# Side-chain replacements in a minibinder against an Hpt domain-containing protein

The target is an Hpt domain-containing protein from Desulfocapsaceae.

Target sequence: MATAEWNTGCMAIPKEERIEQIQEYLVEKFHLPREQISEMLPNFIGALVSHMDKLDVAFRSGDLIALGRAGHTMKGALLNLGINDCVDIAFELEQKGKAMDTTTDYSALLGELRERLGGLIR

Starting binder: SREPDDLVRLSPFIVEYLVKEGFSEKQVAEVAMRLMKLINDAEEDLTPDELEKAVMKEIGKMPSDIKEPLKRLYKKAAKRLKEELKNE

Structure prediction before any mutation:
Amino acid sequence: MATAEWNTGCMAIPKEERIEQIQEYLVEKFHLPREQISEMLPNFIGALVSHMDKLDVAFRSGDLIALGRAGHTMKGALLNLGINDCVDIAFELEQKGKAMDTTTDYSALLGELRERLGGLIR
Amino acid sequence: SREPDDLVRLSPFIVEYLVKEGFSEKQVAEVAMRLMKLINDAEEDLTPDELEKAVMKEIGKMPSDIKEPLKRLYKKAAKRLKEELKNE
């Protein structure tokens, strides 16, 4: 039966595939054994969940400076893990928030960030 | 552009130099984890002086026999990063 894999083609990258990409990145960048990365990785993923929650809290509070600082923290965590397709979103949150830009659609940026992270942070 | 934090850019050079100098896997992982934690905790870009201070504070927590090699490797990594930024 060859139909099962294409049935998931309209969804975000599966969590397991994202984790493999992160492992390959960390092996290449930090020269660490995969077993050691596997032990460390749940803490890094937990940090992404925490940073996403902090972004949501800052946005709901209307504190754009806090949102920008949370964007910087998320950007650093994403760069740590080589999740480059999300870095530009976090950077925009950082720059626009710290500038207190009232014309930016922060809800759309946060929604896109959450969607791209997908199963990794569910 | 200064999109990535200088610490994000420095970390792989420091780790690469530790491996080349023959530090154990445990030592390399400990340094990598400390550097990644500094990145994860930052809410702002660090100035070069603030970054050096933060990294030297982490090095200061390590056994004395690896402190001096790490200080030298930081300076080498910082010089390499400065040269790469000129060429970007």

All structures and binding effects here are computed predictions, with no experimental measurements behind them.

## p.Asp5Glu/p.Ala32Asn

It would seem that p.Asp5Glu/p.Ala32Asn leaves predicted affinity lower than in the starting binder, which remains the working design. Binder loop residue 5 trades a faint contact with target His72 for packing against Leu79. In helix 2, the new Asn32 still rests on target Phe30 and adds a hydrogen bond to its backbone. However, the binder shifts, and helix 1 loses contacts with target Phe30 and His31, which may outweigh the gains.

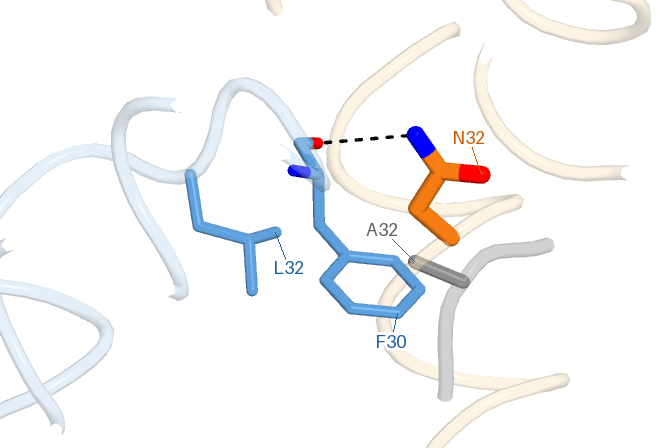
Binder p.Ala32Asn, with the old side chain gray, the new one orange, and target Phe30 and Leu32 blue. Throughout, dashed lines are the polar contacts of just the one model drawn; the text follows the consensus of the predictions, so the two can differ.

## p.Pro12Tyr/p.Asn40Val

Looking at p.Pro12Tyr/p.Asn40Val, the predicted binding verdict is unfavorable, so neither replacement is kept. Both original residues only graze the target. Tyr12, in binder helix 1, hydrogen-bonds to target Tyr25 and leans on Phe30, while Val40, in helix 2, meets target Phe44, Ala77 and Leu81. The cost may lie nearby, where binder Met36 and Ala42 lose their backbone hydrogen bonds to target Asn80 and Thr73, respectively.

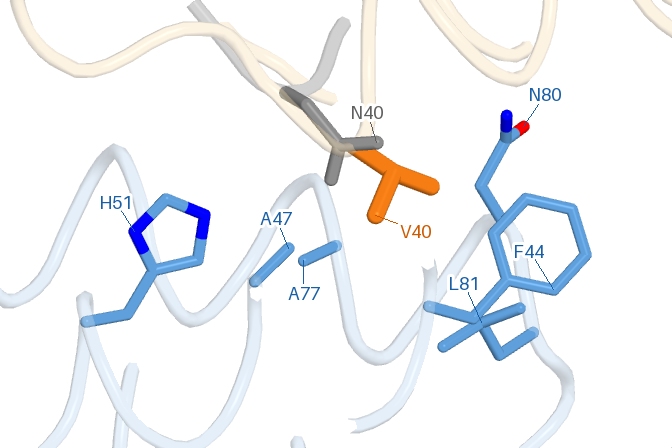
Binder p.Asn40Val among target Phe44, His51, Ala77 and Leu81.

## p.Glu16Tyr/p.Glu43Thr

Predicted binding verdict for p.Glu16Tyr/p.Glu43Thr: greatly worsened, and the pair is dropped. Binder position 16 has no lasting target contact either way. In the loop after helix 2, binder Glu43 skims target Arg69, His72, Thr73 and Lys98, whereas threonine skims Lys54 and Thr73. Binder Glu44 also loses its salt bridge to target Arg69. Removing negative charge beside this basic patch is a plausible cause.

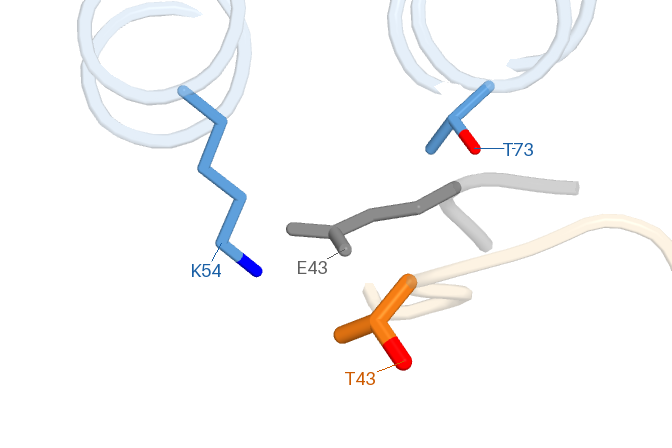
Binder p.Glu43Thr near target Lys54 and Thr73, with the old binder overlaid on the new pose.

## p.Glu3Gly/p.Asn40His

It would seem that p.Glu3Gly/p.Asn40His leaves predicted affinity far lower, so the working design stands. Beforehand, binder Glu3 makes a backbone hydrogen bond to target Lys75, and binder Asn40 lies lightly against target residues including His51 and Ala77. The variant cannot be placed reliably, leaving no new contacts to read. Glycine may loosen the N-terminal loop, or the histidine ring may be too bulky.

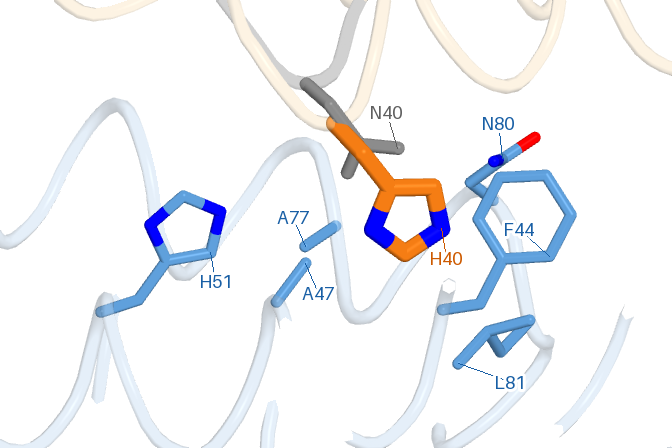
Binder p.Asn40His with target Phe44, His51, Ala77 and Asn80.

## p.Pro4Ser/p.Met33Leu

Looking at p.Pro4Ser/p.Met33Leu, the computed binding verdict is favorable, and both replacements enter the working design. Binder residue 33, in helix 2, moves from target Met40 to Leu32 and Phe44, and binder Asn40 gains a hydrogen bond to target His51. Binder residue 4 merely gives up a faint contact with target Leu79. A good fit of branched leucine to the hydrophobic surface is the likelier explanation, though the replacements are not separated.

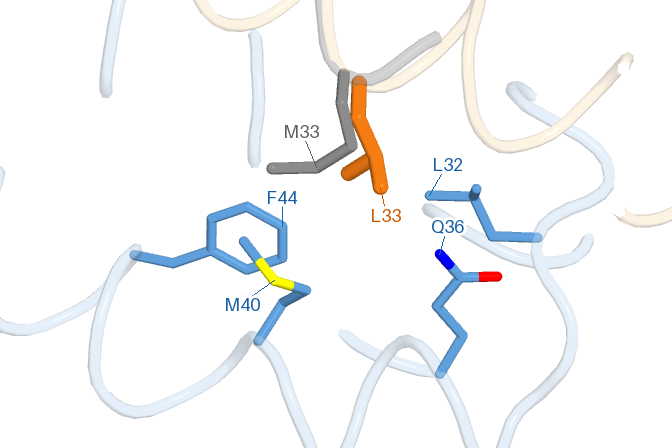
Binder p.Met33Leu with target Leu32, Gln36, Met40 and Phe44.

## p.Glu3Trp/p.Asn40Gln

Modelled binding verdict for p.Glu3Trp/p.Asn40Gln: much worsened, and neither is retained. Binder Glu3 has no stable contact at this stage, and tryptophan only brushes target Leu79. Binder Gln40 keeps the backbone hydrogen bond to target His51 but loses asparagine's side-chain bond, perhaps because the extra methylene misplaces the amide. Binder Glu44 also loses its backbone hydrogen bond to target His72.

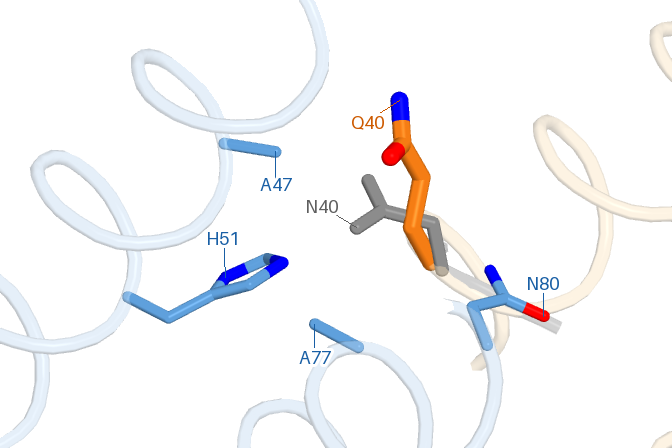
Binder p.Asn40Gln with target Ala47, His51, Ala77 and Asn80.

## p.Glu16Gly/p.Glu43Ser

It would seem that p.Glu16Gly/p.Glu43Ser leaves expected affinity far lower, so it is discarded. No dependable binding arrangement emerges, which makes any explanation tentative. Although binder Glu16 has no steady partner on the target, glycine there could destabilize helix 1. Serine at binder position 43 again removes an acid near target Arg69 and Lys98.

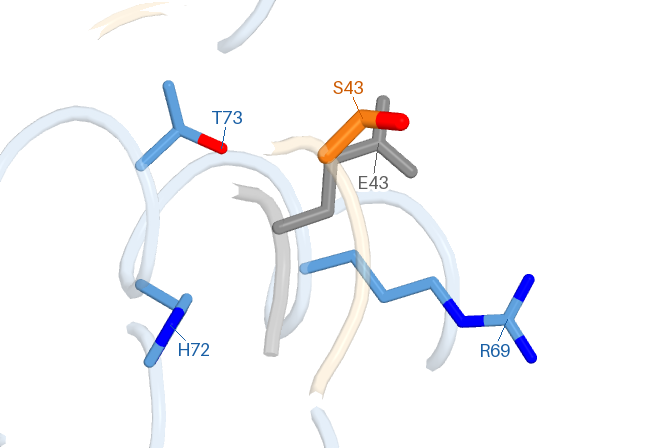
Binder p.Glu43Ser with target Arg69, His72 and Thr73.

## p.Ala29Glu/p.Leu33Met

Looking at p.Ala29Glu/p.Leu33Met, the predicted binding verdict is strongly unfavorable, and the working design is unchanged. In binder helix 2, Glu29 presses on target Leu32 and Pro33, which alanine hardly reaches. The restored methionine leaves target Leu32 and Phe44 for Gln36 and Met40, and binder Asn40 loses a hydrogen bond to target His51. This fits a preference for leucine, although a carboxylate against nonpolar residues could also be costly.

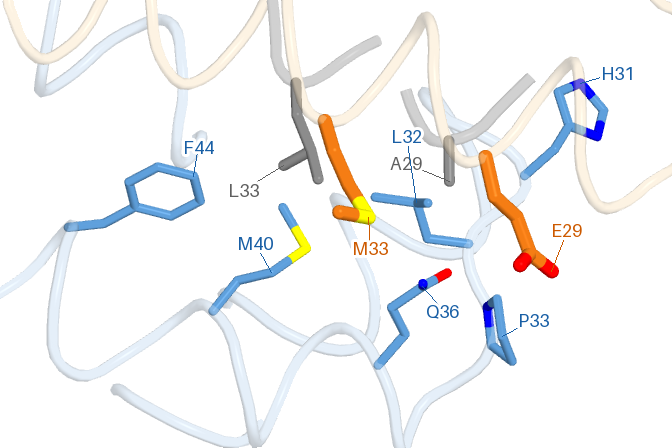
Binder p.Ala29Glu/p.Leu33Met with target Leu32, Pro33, Gln36, Met40 and Phe44.

## p.Pro12Ala

Predicted binding verdict for p.Pro12Ala: improved, and it is carried forward. Alanine settles against target Lys29, which proline only grazes. The binder's N-terminus also gains contacts with target Lys75, Asp88 and Glu94, although binder Ser11 leaves target Phe30. This replacement comes alone, so the credit is its own. Restoring a backbone NH may help helix 1 sit better.

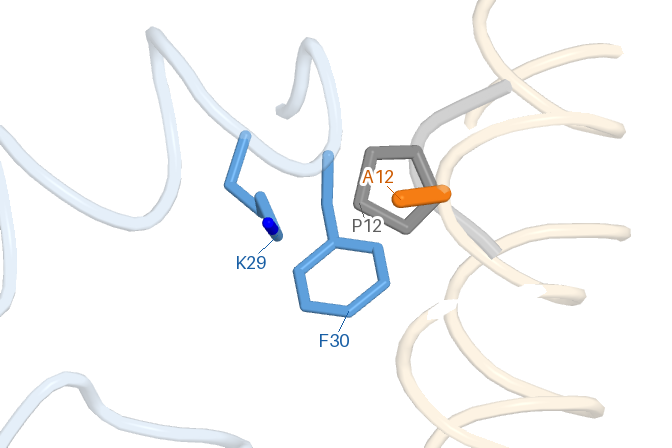
Binder p.Pro12Ala beside target Lys29 and Phe30.

## p.Ile39Val/p.Ala42Ile

It would seem that p.Ile39Val/p.Ala42Ile leaves computed affinity higher, and both join the working design. Local contacts do not explain why: binder residue 39 still lies against target Gly76 and Asn80, and binder residue 42 keeps its backbone hydrogen bond to target Thr73. Farther away, the binder's N-terminus rearranges, gaining hydrogen bonds to target His72 while leaving Asp88 and Phe91.

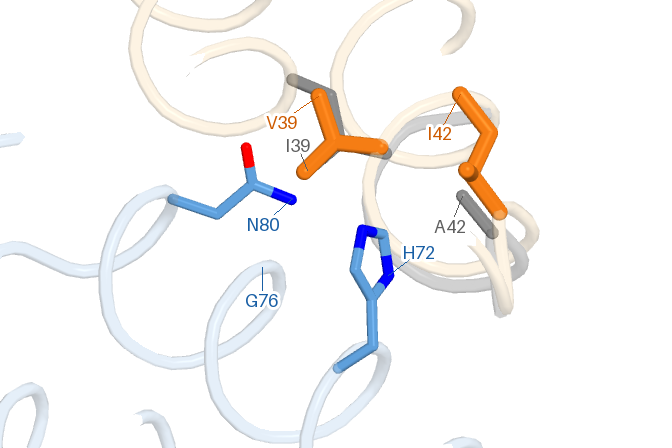
Binder p.Ile39Val/p.Ala42Ile with target His72, Gly76 and Asn80.

## p.Glu25Leu/p.Asn40Phe

Looking at p.Glu25Leu/p.Asn40Phe, the modelled binding verdict is very unfavorable, so the pair is set aside. In the working design, Glu25 rests on target Pro33 and Asn40 on target Ala77. The variant yields no trustworthy complex. A phenyl ring may crowd the space around target Ala77, but the leucine could contribute too.

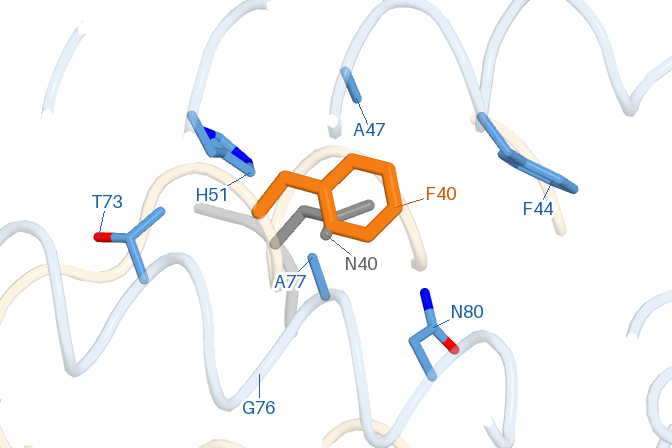
Binder p.Asn40Phe with target Phe44, His51, Thr73 and Ala77.

## p.Ala12Gln/p.Leu51Met

Computed binding verdict for p.Ala12Gln/p.Leu51Met: improved, and both are adopted. Binder Gln12 keeps the contact with target Lys29, adds Phe30 and hydrogen-bonds to Tyr25. Glutamine seems suited to this spot, offering methylenes for packing and a polar tip. Binder residue 51, in helix 3, has no steady target contact before or after, though an indirect effect remains possible.

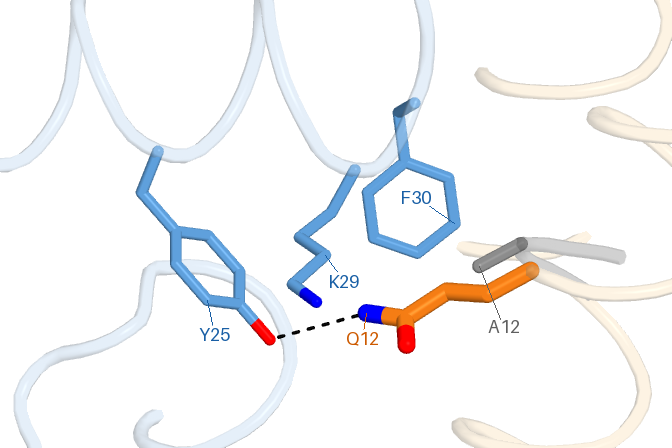
Binder p.Ala12Gln with target Tyr25, Lys29 and Phe30.

## p.Glu25Phe/p.Ala32Trp

It would seem that p.Glu25Phe/p.Ala32Trp leaves predicted affinity much lower, and neither goes forward. Beforehand, binder Glu25 contacts target Pro33, and binder Ala32 tucks against target Phe30 and Leu32. Afterward, the binder's placement is too uncertain to assign contacts. Tryptophan probably struggles to fit where a methyl group already reaches the target, but its effect is not isolated.

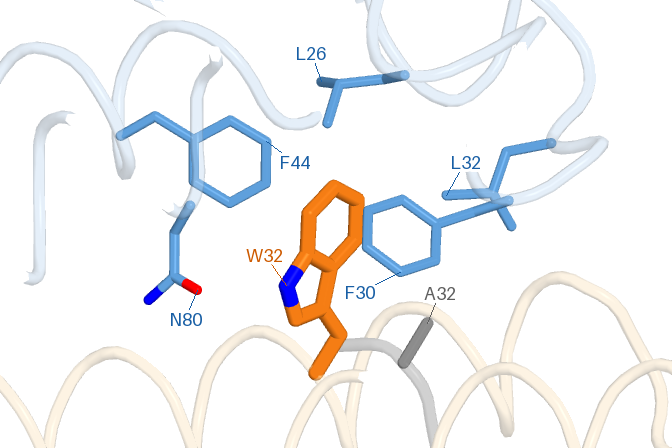
Binder p.Ala32Trp with target Leu26, Phe30, Leu32 and Phe44.

## p.Ile42Asn/p.Glu43Leu

Looking at p.Ile42Asn/p.Glu43Leu, the predicted binding verdict is sharply unfavorable, so the working design holds. Binder Asn42 preserves the backbone bond to target Thr73 and adds a hydrogen bond to His72. Binder Leu43 still touches target Arg69 but lacks glutamate's charge and its backbone hydrogen bond to target Lys98. Binder Leu33 also slips off target Leu32. The result again suggests that the basic patch prefers an acidic partner.

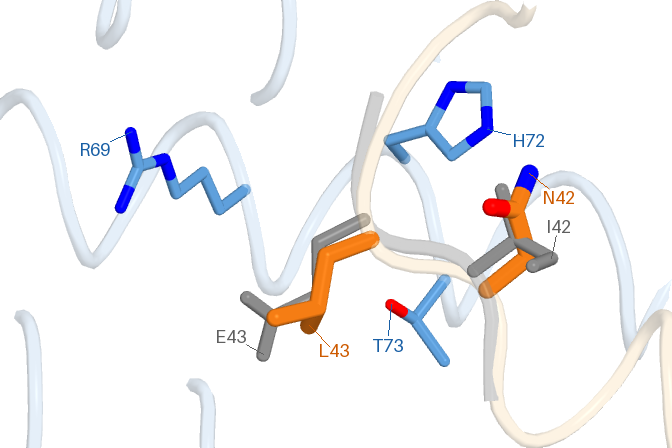
Binder p.Ile42Asn/p.Glu43Leu with target Arg69, His72 and Thr73.

## p.Glu3Trp/p.Leu33Phe

Expected binding verdict for p.Glu3Trp/p.Leu33Phe: worsened, and both are left out. Binder Trp3 adds target Val87 to glutamate's contacts with Asp88 and Phe91. Binder Phe33 touches the same target residues that leucine now does: Leu32, Gln36, Met40 and Phe44. The larger rings may displace their neighbors, since binder Arg2, Val15 and Ala32 lose contacts with target Lys75, His31 and Phe30, respectively.

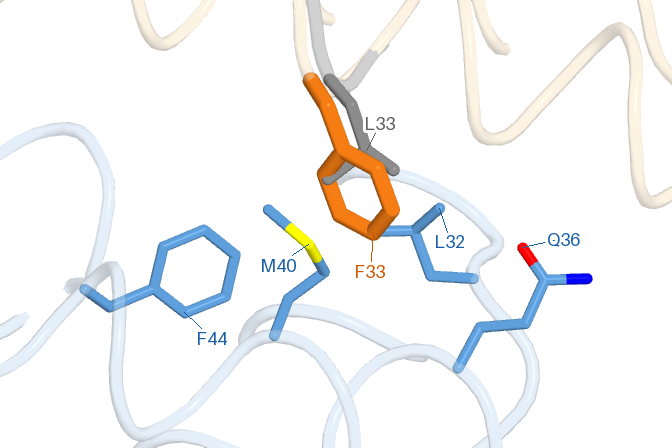
Binder p.Leu33Phe with target Leu32, Gln36, Met40 and Phe44.

## p.Gln12Leu/p.Asn40Leu

It would seem that p.Gln12Leu/p.Asn40Leu leaves modelled affinity far lower, so it is not kept. Binder Leu12 retains target Phe30 but loses Tyr25 and Lys29. Binder Leu40 reaches target Phe44, Ala77 and Leu81, yet bonds to His51 only through backbone. The binder shifts as well. Added hydrophobic contact apparently does not repay the loss of the amides' hydrogen bonds.

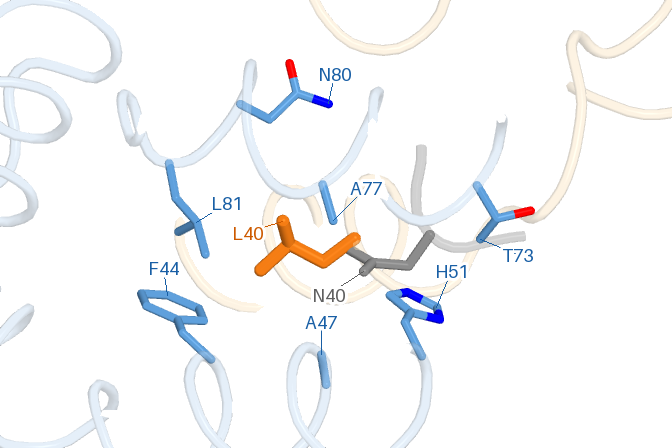
Binder p.Asn40Leu with target Phe44, His51, Ala77 and Leu81.

## The resulting design

The best design combines p.Pro4Ser/p.Pro12Gln/p.Met33Leu/p.Ile39Val/p.Ala42Ile/p.Leu51Met. It is predicted to bind far better than the starting binder, with a confidently modelled interface.

Final sequence: SRESDDLVRLSQFIVEYLVKEGFSEKQVAEVALRLMKLVNDIEEDLTPDEMEKAVMKEIGKMPSDIKEPLKRLYKKAAKRLKEELKNE

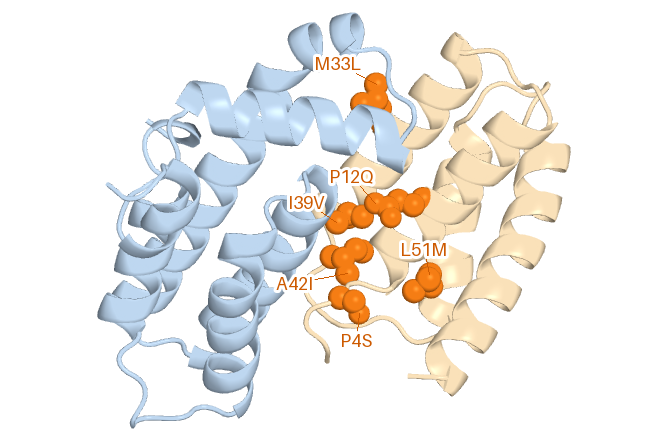
The whole final complex, with the target pale blue, the binder pale orange and the changed side chains as orange spheres.

## What this target wants from a binder

The predictions favor a hydrophobic center of moderate bulk. Binder Ala32, Leu33 and Met36 cover the target surface formed by Leu26, Phe30, Leu32, Met40 and Phe44. Binder valines flank it, with 15 and 19 at target His31, and 8 and 39 around target Gly76, Leu79 and Asn80.

Around that center, they favor amides: binder Gln12 toward target Tyr25, and binder Asn40 toward target His51. Even alanine outperforms proline at binder position 12. They also favor an acidic binder loop, with Glu43 and Glu44 facing target Arg69, His72 and Lys98.

The predictions argue against replacing binder Asn40, neutralizing binder Glu43, or putting aromatic rings at binder positions 25, 32 and 33. Each of those replacements comes paired with another, so these warnings are inferences, best supported where the pattern repeats, at positions 40 and 43.